The target was a type II toxin-antitoxin system VapC family toxin from bacteria.

Target sequence: MGQDRHHPPGHPLGAPPRAPGVSPIVIDASVAATWVLDDESDPRAEETLHLLEEVPGVVPQLWHFEIRNILLVAWRRGRISPRGLAERVAALGGLPLRTDTEPDLAAALDLAARHGLSFYDGLYLEVAHRLRAALASLDEALVRAARAEGIPVQGDR

Starting minibinder sequence: MSKIKEITLNELEELGIPLALYKEGNDYYVKVLTKDGKIVDSKLKSYFMVYVLQKVFGNKLVER

Structure prediction before any mutation:
Amino acid sequence: MGQDRHHPPGHPLGAPPRAPGVSPIVIDASVAATWVLDDESDPRAEETLHLLEEVPGVVPQLWHFEIRNILLVAWRRGRISPRGLAERVAALGGLPLRTDTEPDLAAALDLAARHGLSFYDGLYLEVAHRLRAALASLDEALVRAARAEGIPVQGDR
Amino acid sequence: MSKIKEITLNELEELGIPLALYKEGNDYYVKVLTKDGKIVDSKLKSYFMVYVLQKVFGNKLVER
Repeated sequence: MGQDRHHPPGHPLGAPPRAPGVSPIVIDASVAATWVLDDESDPRAEETLHLLEEVPGVVPQLWHFEIRNILLVAWRRGRISPRGLAERVAALGGLPLRTDTEPDLAAALDLAARHGLSFYDGLYLEVAHRLRAALASLDEALVRAARAEGIPVQGDR
Repeated sequence: MSKIKEITLNELEELGIPLALYKEGNDYYVKVLTKDGKIVDSKLKSYFMVYVLQKVFGNKLVER
């Protein structure tokens, strides 16, 4: 395997932003949570959902675990109707998303450490950087880290 | 002003059976057969509800 396990210190990942119209969008669970939870709303997340009709959406495998846990917790707390859990999971399966299955875990760990993030948040940054994608997220810490790394953030323009 | 109620996913599930899904302008609507047998039109609160109506209930989106 390659010997380069992390980016040089003090340098964002170094890639210029890609043209938005052809670059994919990496979507974190905070965005999808607003789609599936009636009591959450954000214009940035709504815009992202509309863009998926024209722009490829990408998620790490982790996203599938996170969104299901979000739904389960919300359902247990009565935020989702008794039948609503299965319906929301089925609708998520209809979204035009590709699942990324080959993350660079060392790079993700490095990104997480540099920005004081969880490893899981670092994974979103790694996927976005490696695919030269924009990031769609409502998590302010993740958004700040993306900007510091030169990763385009959906809605910044 | 508007008489058409905006509904959420939970409200749709409680309201009844979706019969039709349509777009008018920039907004999305569902025609619902209520549990007491009435037919009402409601405005969808979120675009994700279009995916639910299409994928879960089989409604085709019709532009008006």

All structures and binding outcomes were predicted by computer, and none was measured.

## Candidate 1: Y47E/Y51H

With Y47E/Y51H present, the binder's hold on the target was predicted to loosen greatly. In the starting design, both tyrosines of binder helix 2 hydrogen-bonded to target E53. Y47 also lay against target L49 and H50, and Y51 against target L49, L95 and P96. The variant could not be placed reliably, possibly because polar replacements covered this largely nonpolar surface poorly.

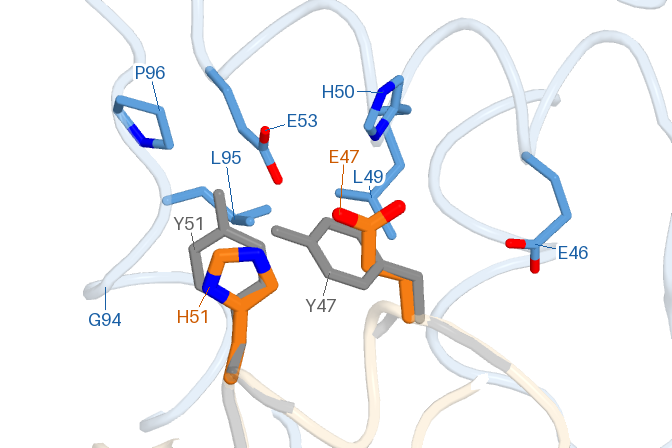
Y47E/Y51H near target L49, H50, E53 and L95, with old side chains gray, new ones orange and target residues blue. Throughout, dashed lines are the polar contacts of just the one model drawn; the discussion ignores those that don't recur across predictions.

## Candidate 2: F57I

The F57I variant was expected to bind more weakly than the running best, still the starting design. Binder F57, in helix 2, had only grazed target E87, yet isoleucine left the binding mode uncertain. So marginal a contact did not explain the loss.

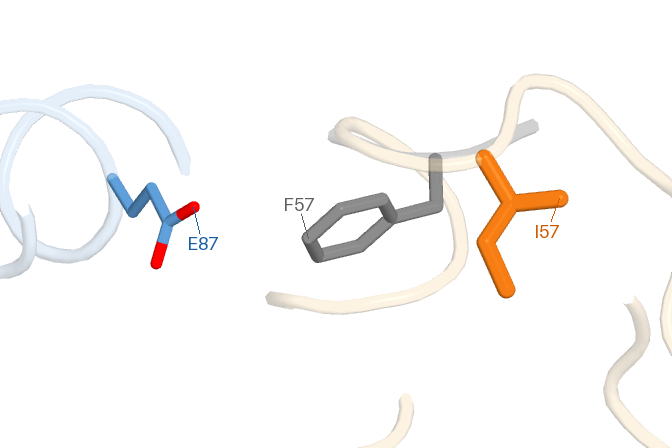
F57I beside target E87.

## Candidate 3: L9M

The binder with L9M was a stronger predicted hit and became the running best. In helix 1, L9 had touched target R88 and hydrogen-bonded through its backbone to target D38. Methionine kept both interactions and added packing against target V36 and D38, suggesting that its longer, flexible chain fitted better. Binder Y51 also gained contact with target G94.

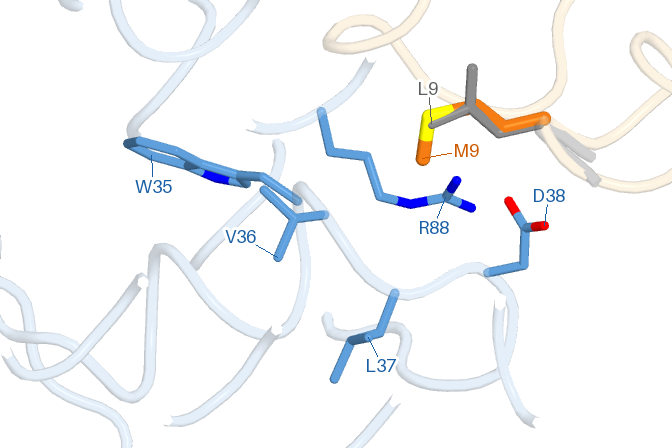
L9M among target V36, D38 and R88.

## Candidate 4: F48Y/V52H

When the binder carried F48Y/V52H, its predicted affinity fell sharply. In helix 2, F48 had nestled among target W35, V36, A91, L92 and L95, while V52 rested on target A91. No dependable complex emerged. Both mutations added bulk and polarity against a hydrophobic patch, so either could have been responsible.

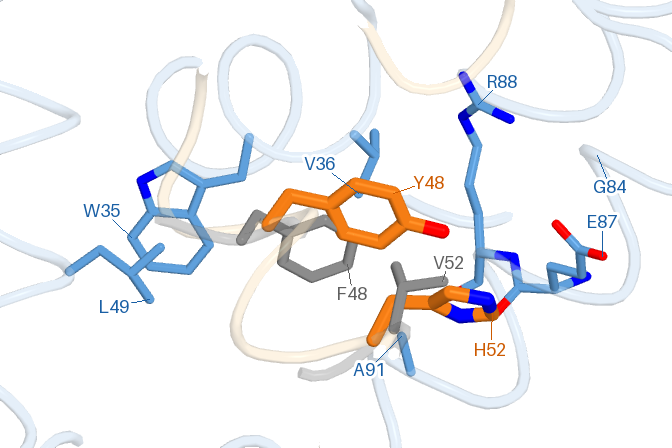
F48Y/V52H laid onto the earlier design's pose, near target W35, V36, R88 and A91.

## Candidate 5: E13P/Y47E/F48L

For E13P/Y47E/F48L, the computed verdict was a large loss. Binder E13, in helix 1, had hydrogen-bonded to target S81 and touched target R83, while the rings of Y47 and F48 covered the target around H50 and W35, respectively. The variant had no trustworthy placement. Proline may have distorted helix 1, and removing both rings probably cost packing, but these effects were not separated.

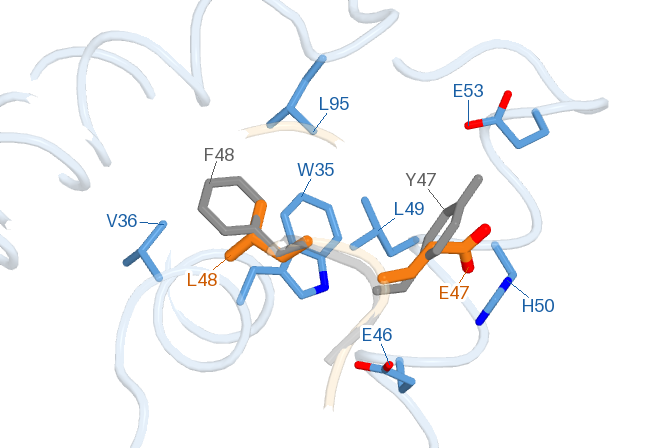
F48L and Y47E laid onto the earlier design's pose, near target W35, L49, H50 and E53.

## Candidate 6: Y51F

Set against the running best, the Y51F variant was a weaker predicted binder. Removing the hydroxyl from this helix 2 residue eliminated its hydrogen bond to target E53. The ring still met target L49 and L95 but lost G94 and P96, suggesting that tyrosine provided both a polar link and a better-seated ring.

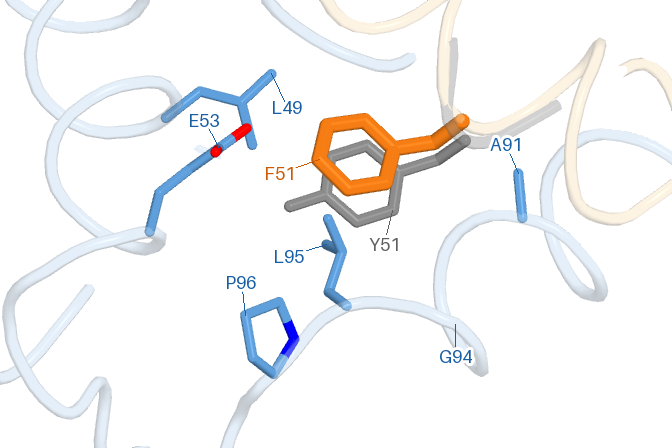
Y51F with target L49, E53, G94, L95 and P96.

## Candidate 7: M9W

With M9W in place, the binder's modelled hold loosened markedly. Methionine had fitted against target V36, D38 and R88, whereas tryptophan gave no reliable bound structure. The rigid indole was probably too large for a site that accepted leucine and methionine.

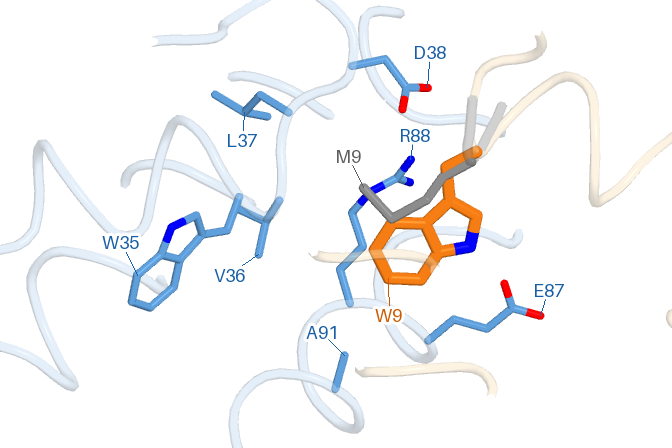
M9W near target W35, V36, D38 and R88.

## Candidate 8: T8N/K55E

The T8N/K55E variant was expected to bind more tightly than the running best, and both mutations were carried forward. Binder loop residue 8 touched target D38 before and after, and residue 55 in helix 2 stayed against target A91 and G94. These unchanged contacts did not explain the gain, and neither mutation could be credited alone.

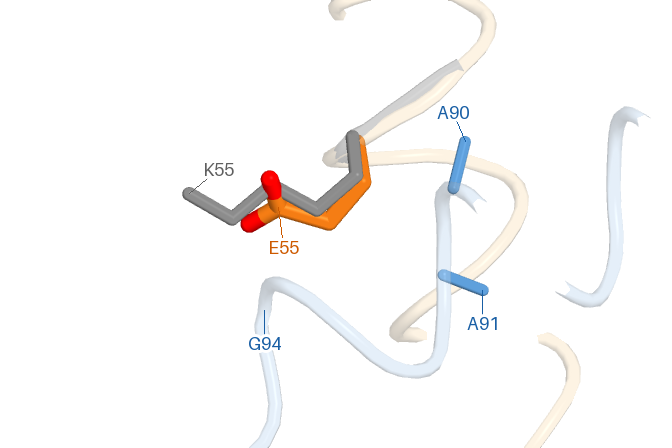
K55E beside target A90, A91 and G94.

## Candidate 9: S46K/V52M

The binder with S46K/V52M was a much weaker predicted hit than the running best. S46, in the loop before helix 2, had only brushed target E46. Lysine hydrogen-bonded to the backbone of target T34, L37 and E40 and touched W35, while binder M52 kept valine's contact with target A91. Elsewhere, binder N10 gained a hydrogen bond to the target S81 backbone, and binder F57 lost target E87. The added hydrogen bonds evidently did not ensure a better design.

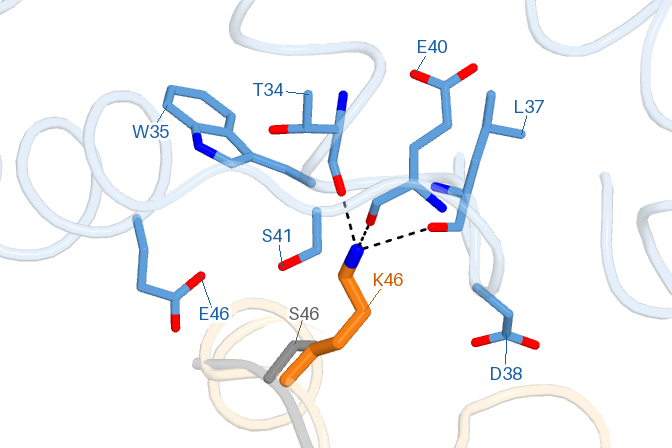
S46K with target T34, W35, L37 and E40.

## Candidate 10: I4V/S46K/V52M

When the binder carried I4V/S46K/V52M, its computed affinity fell below that of the running best. K46 again reached the backbone of target T34, L37 and E40, now lying against D38, and binder M52 remained on target A91. Binder loop residue 4 had no persistent target contact as isoleucine or valine, leaving it unclear why this loss was milder than the previous one.

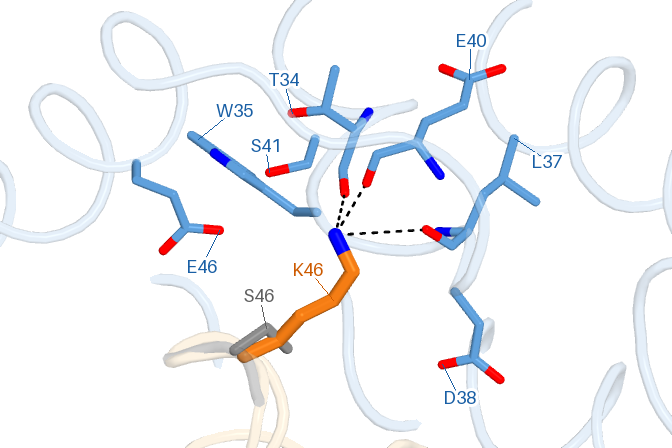
S46K with target T34, L37, D38 and E40.

## Candidate 11: S46K

For S46K alone, the computed verdict was neutral, and the running best was retained. Lysine made the same hydrogen bonds to the target backbone, while binder F57 lost its contact with target E87. This implicated V52M in the two preceding losses, perhaps because the space over target A91 suited compact valine better than a long side chain.

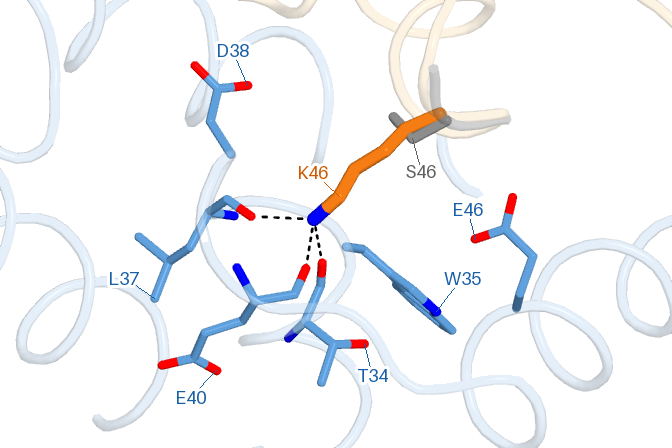
S46K near target T34, L37, E40 and E46.

## Candidate 12: E13F/Y51T

Against the running best, the E13F/Y51T variant was a far weaker predicted binder, and its position on the target was unresolved. Phenylalanine could not reproduce the hydrogen bond from binder E13 to target S81. Threonine was probably too short to span target L49, E53 and G94 to P96 as Y51 had. Either change could have contributed.

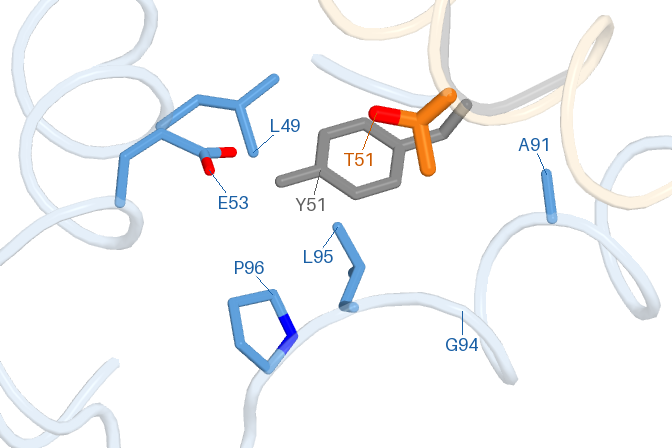
Y51T laid onto the earlier design's pose, near target L49, E53, L95 and P96.

## Candidate 13: Q54I

With Q54I present, the binder's hold was predicted to stay about the same, and the mutation was not kept. Although it lay in helix 2, residue 54 made no lasting target contact in either form, which probably accounted for its tolerance of a nonpolar replacement.

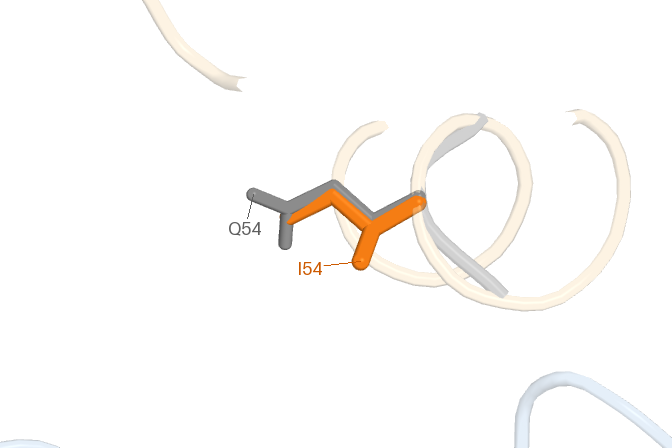
Q54I, with no target residue close enough to be drawn.

## Candidate 14: S46H/E55Q

The S46H/E55Q variant was expected to bind far more weakly than the running best. Unlike serine, H46 touched target D38 and hydrogen-bonded to its backbone. Binder residue 55 lost its charge and shifted from target A91 and G94 to A90 and A91, while binder F57 lost target E87. Helix 2 may have been seated differently, but neither mutation was isolated as the cause.

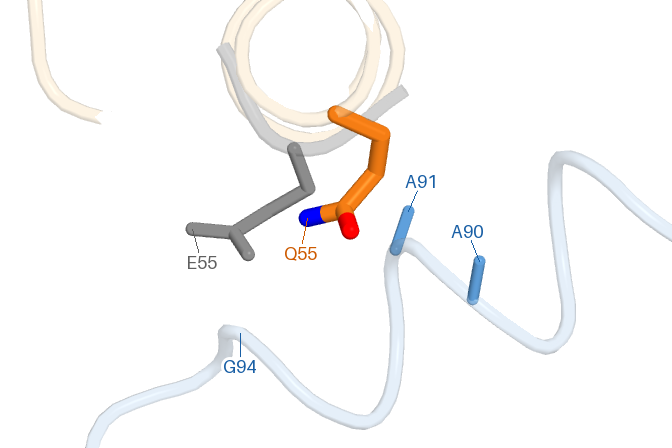
E55Q beside target A90, A91 and G94.

## Candidate 15: K5V/Y47L/Y51L

The binder with K5V/Y47L/Y51L was a much weaker predicted hit than the running best. Loop residue 5 had no stable target contact in either form. L47 kept target L49 and H50 but lost the hydrogen bonds to E46 and E53, and binder L51 retained only target L95. Binder F48 also lost target L49 and L95, suggesting that hydrophobicity without the reach of the rings was insufficient along helix 2.

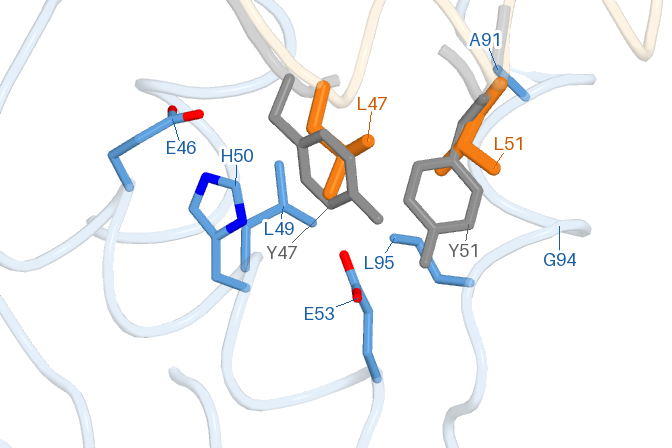
Y47L and Y51L with target L49, H50, E53 and L95.

## Candidate 16: M9L/F48N

When the binder carried M9L/F48N, its predicted affinity dropped steeply, and no convincing complex was obtained. M9L reversed an earlier gain. F48N put a small polar amide where a ring had contacted target W35, V36, L49, A91, L92 and L95, probably leaving that hydrophobic pocket poorly filled, although its share of the loss was not isolated.

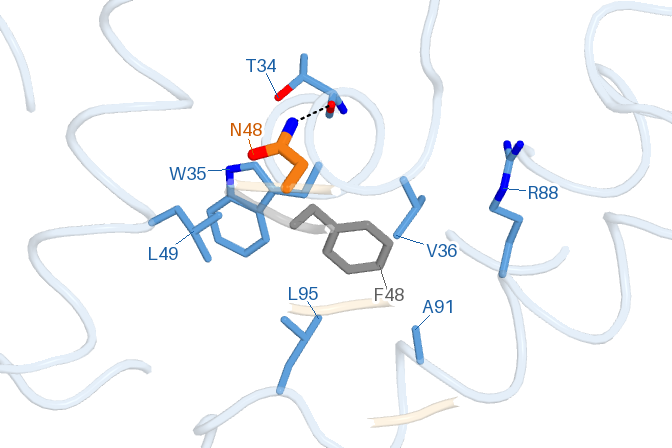
F48N among target W35, V36, L49, A91 and L95.

## Candidate 17: S46K/F57H/N59L

For S46K/F57H/N59L, the computed verdict was a gain, and this candidate became the running best. K46 hydrogen-bonded to the backbone of target T34, L37 and E40, whose carbonyls are natural partners for an ammonium group. Binder H57 only skimmed target R83 and E87, where phenylalanine had rested on E87, and loop residue 59 still made no regular contact. Because S46K alone had been neutral, the gain appeared to require F57H, N59L or both, for reasons the contacts did not reveal.

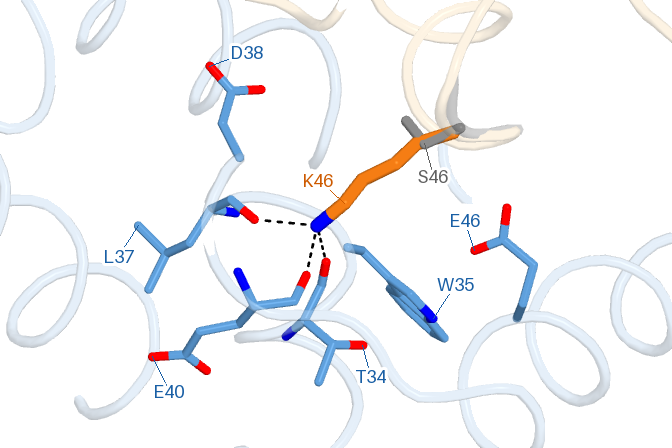
S46K among target T34, L37, D38 and E40.

## Candidate 18: Y28L/K46R/Y47F

Set against the running best, the Y28L/K46R/Y47F variant was a weaker predicted binder. Y28L removed a contact between binder strand 2 and target H50. R46 kept lysine's hydrogen bonds and added a salt bridge to target E46. Binder F47 lay against target L49, H50 and E53 without the former hydrogen bonds to E46 and E53, and binder Y51 lost target L49. Together, these losses may have outweighed the salt bridge.

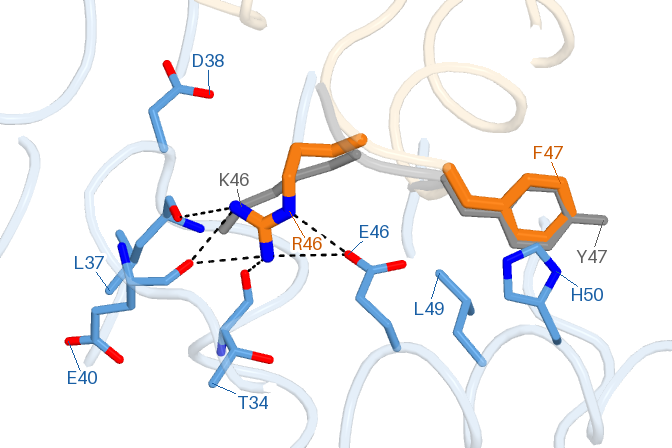
K46R and Y47F with target T34, L37, E40, E46, L49 and H50.

## Candidate 19: Y47F

With only Y47F present, the binder's hold was predicted to remain steady, and tyrosine was retained. Phenylalanine kept the backbone hydrogen bond to target E46 and the packing on L49 and H50, touching E53 instead of hydrogen-bonding to it. The hydroxyl thus seemed dispensable at binder position 47, and the previous loss probably involved Y28L, K46R or both.

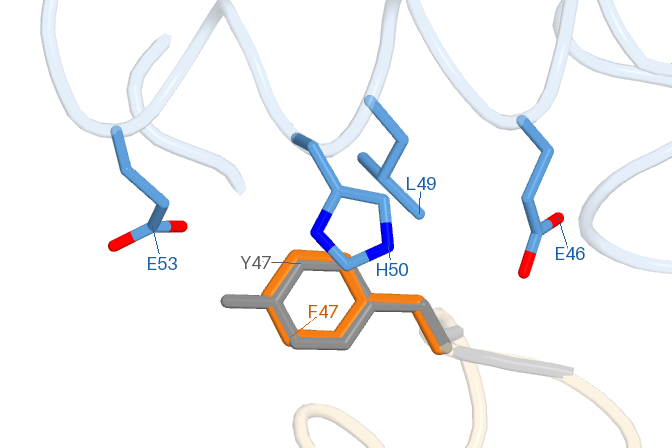
Y47F with target E46, L49, H50 and E53.

## The final design

Candidate 17 was the overall best. It carried T8N/L9M/S46K/K55E/F57H/N59L and was predicted to bind far better than the starting design, with a confidently modelled interface.

Final sequence: MSKIKEINMNELEELGIPLALYKEGNDYYVKVLTKDGKIVDSKLKKYFMVYVLQEVHGLKLVER

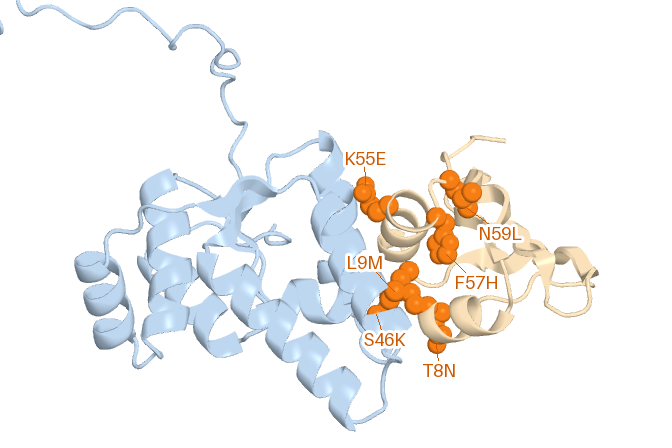
The final complex, with the target pale blue, the binder pale orange and side chains that differ from the start as orange spheres.

The predictions favored an aromatic face on binder helix 2. This meant phenylalanine at 48 in the target's hydrophobic pocket around W35, V36 and L92, tyrosine at 51 reaching from target L95 to E53, and tyrosine or phenylalanine at 47 over target L49 and H50. Compact valine was favored at 52, opposite target A91.

In helix 1, the predictions favored flexible methionine at 9 against target V36, D38 and R88. The best design also kept polar links from binder N10 to target D38, R79 and R88, and from binder E13 to target S81, though neither position was tested alone. Binder N8 with E55, and K46 with H57 and L59, were supported only as groups.

The predictions disfavored tryptophan at binder position 9, isoleucine at 57 and loss of the hydroxyl at 51. They also disfavored every combination that enlarged residue 52, replaced F48, or put a nonaromatic side chain at 47 or 51.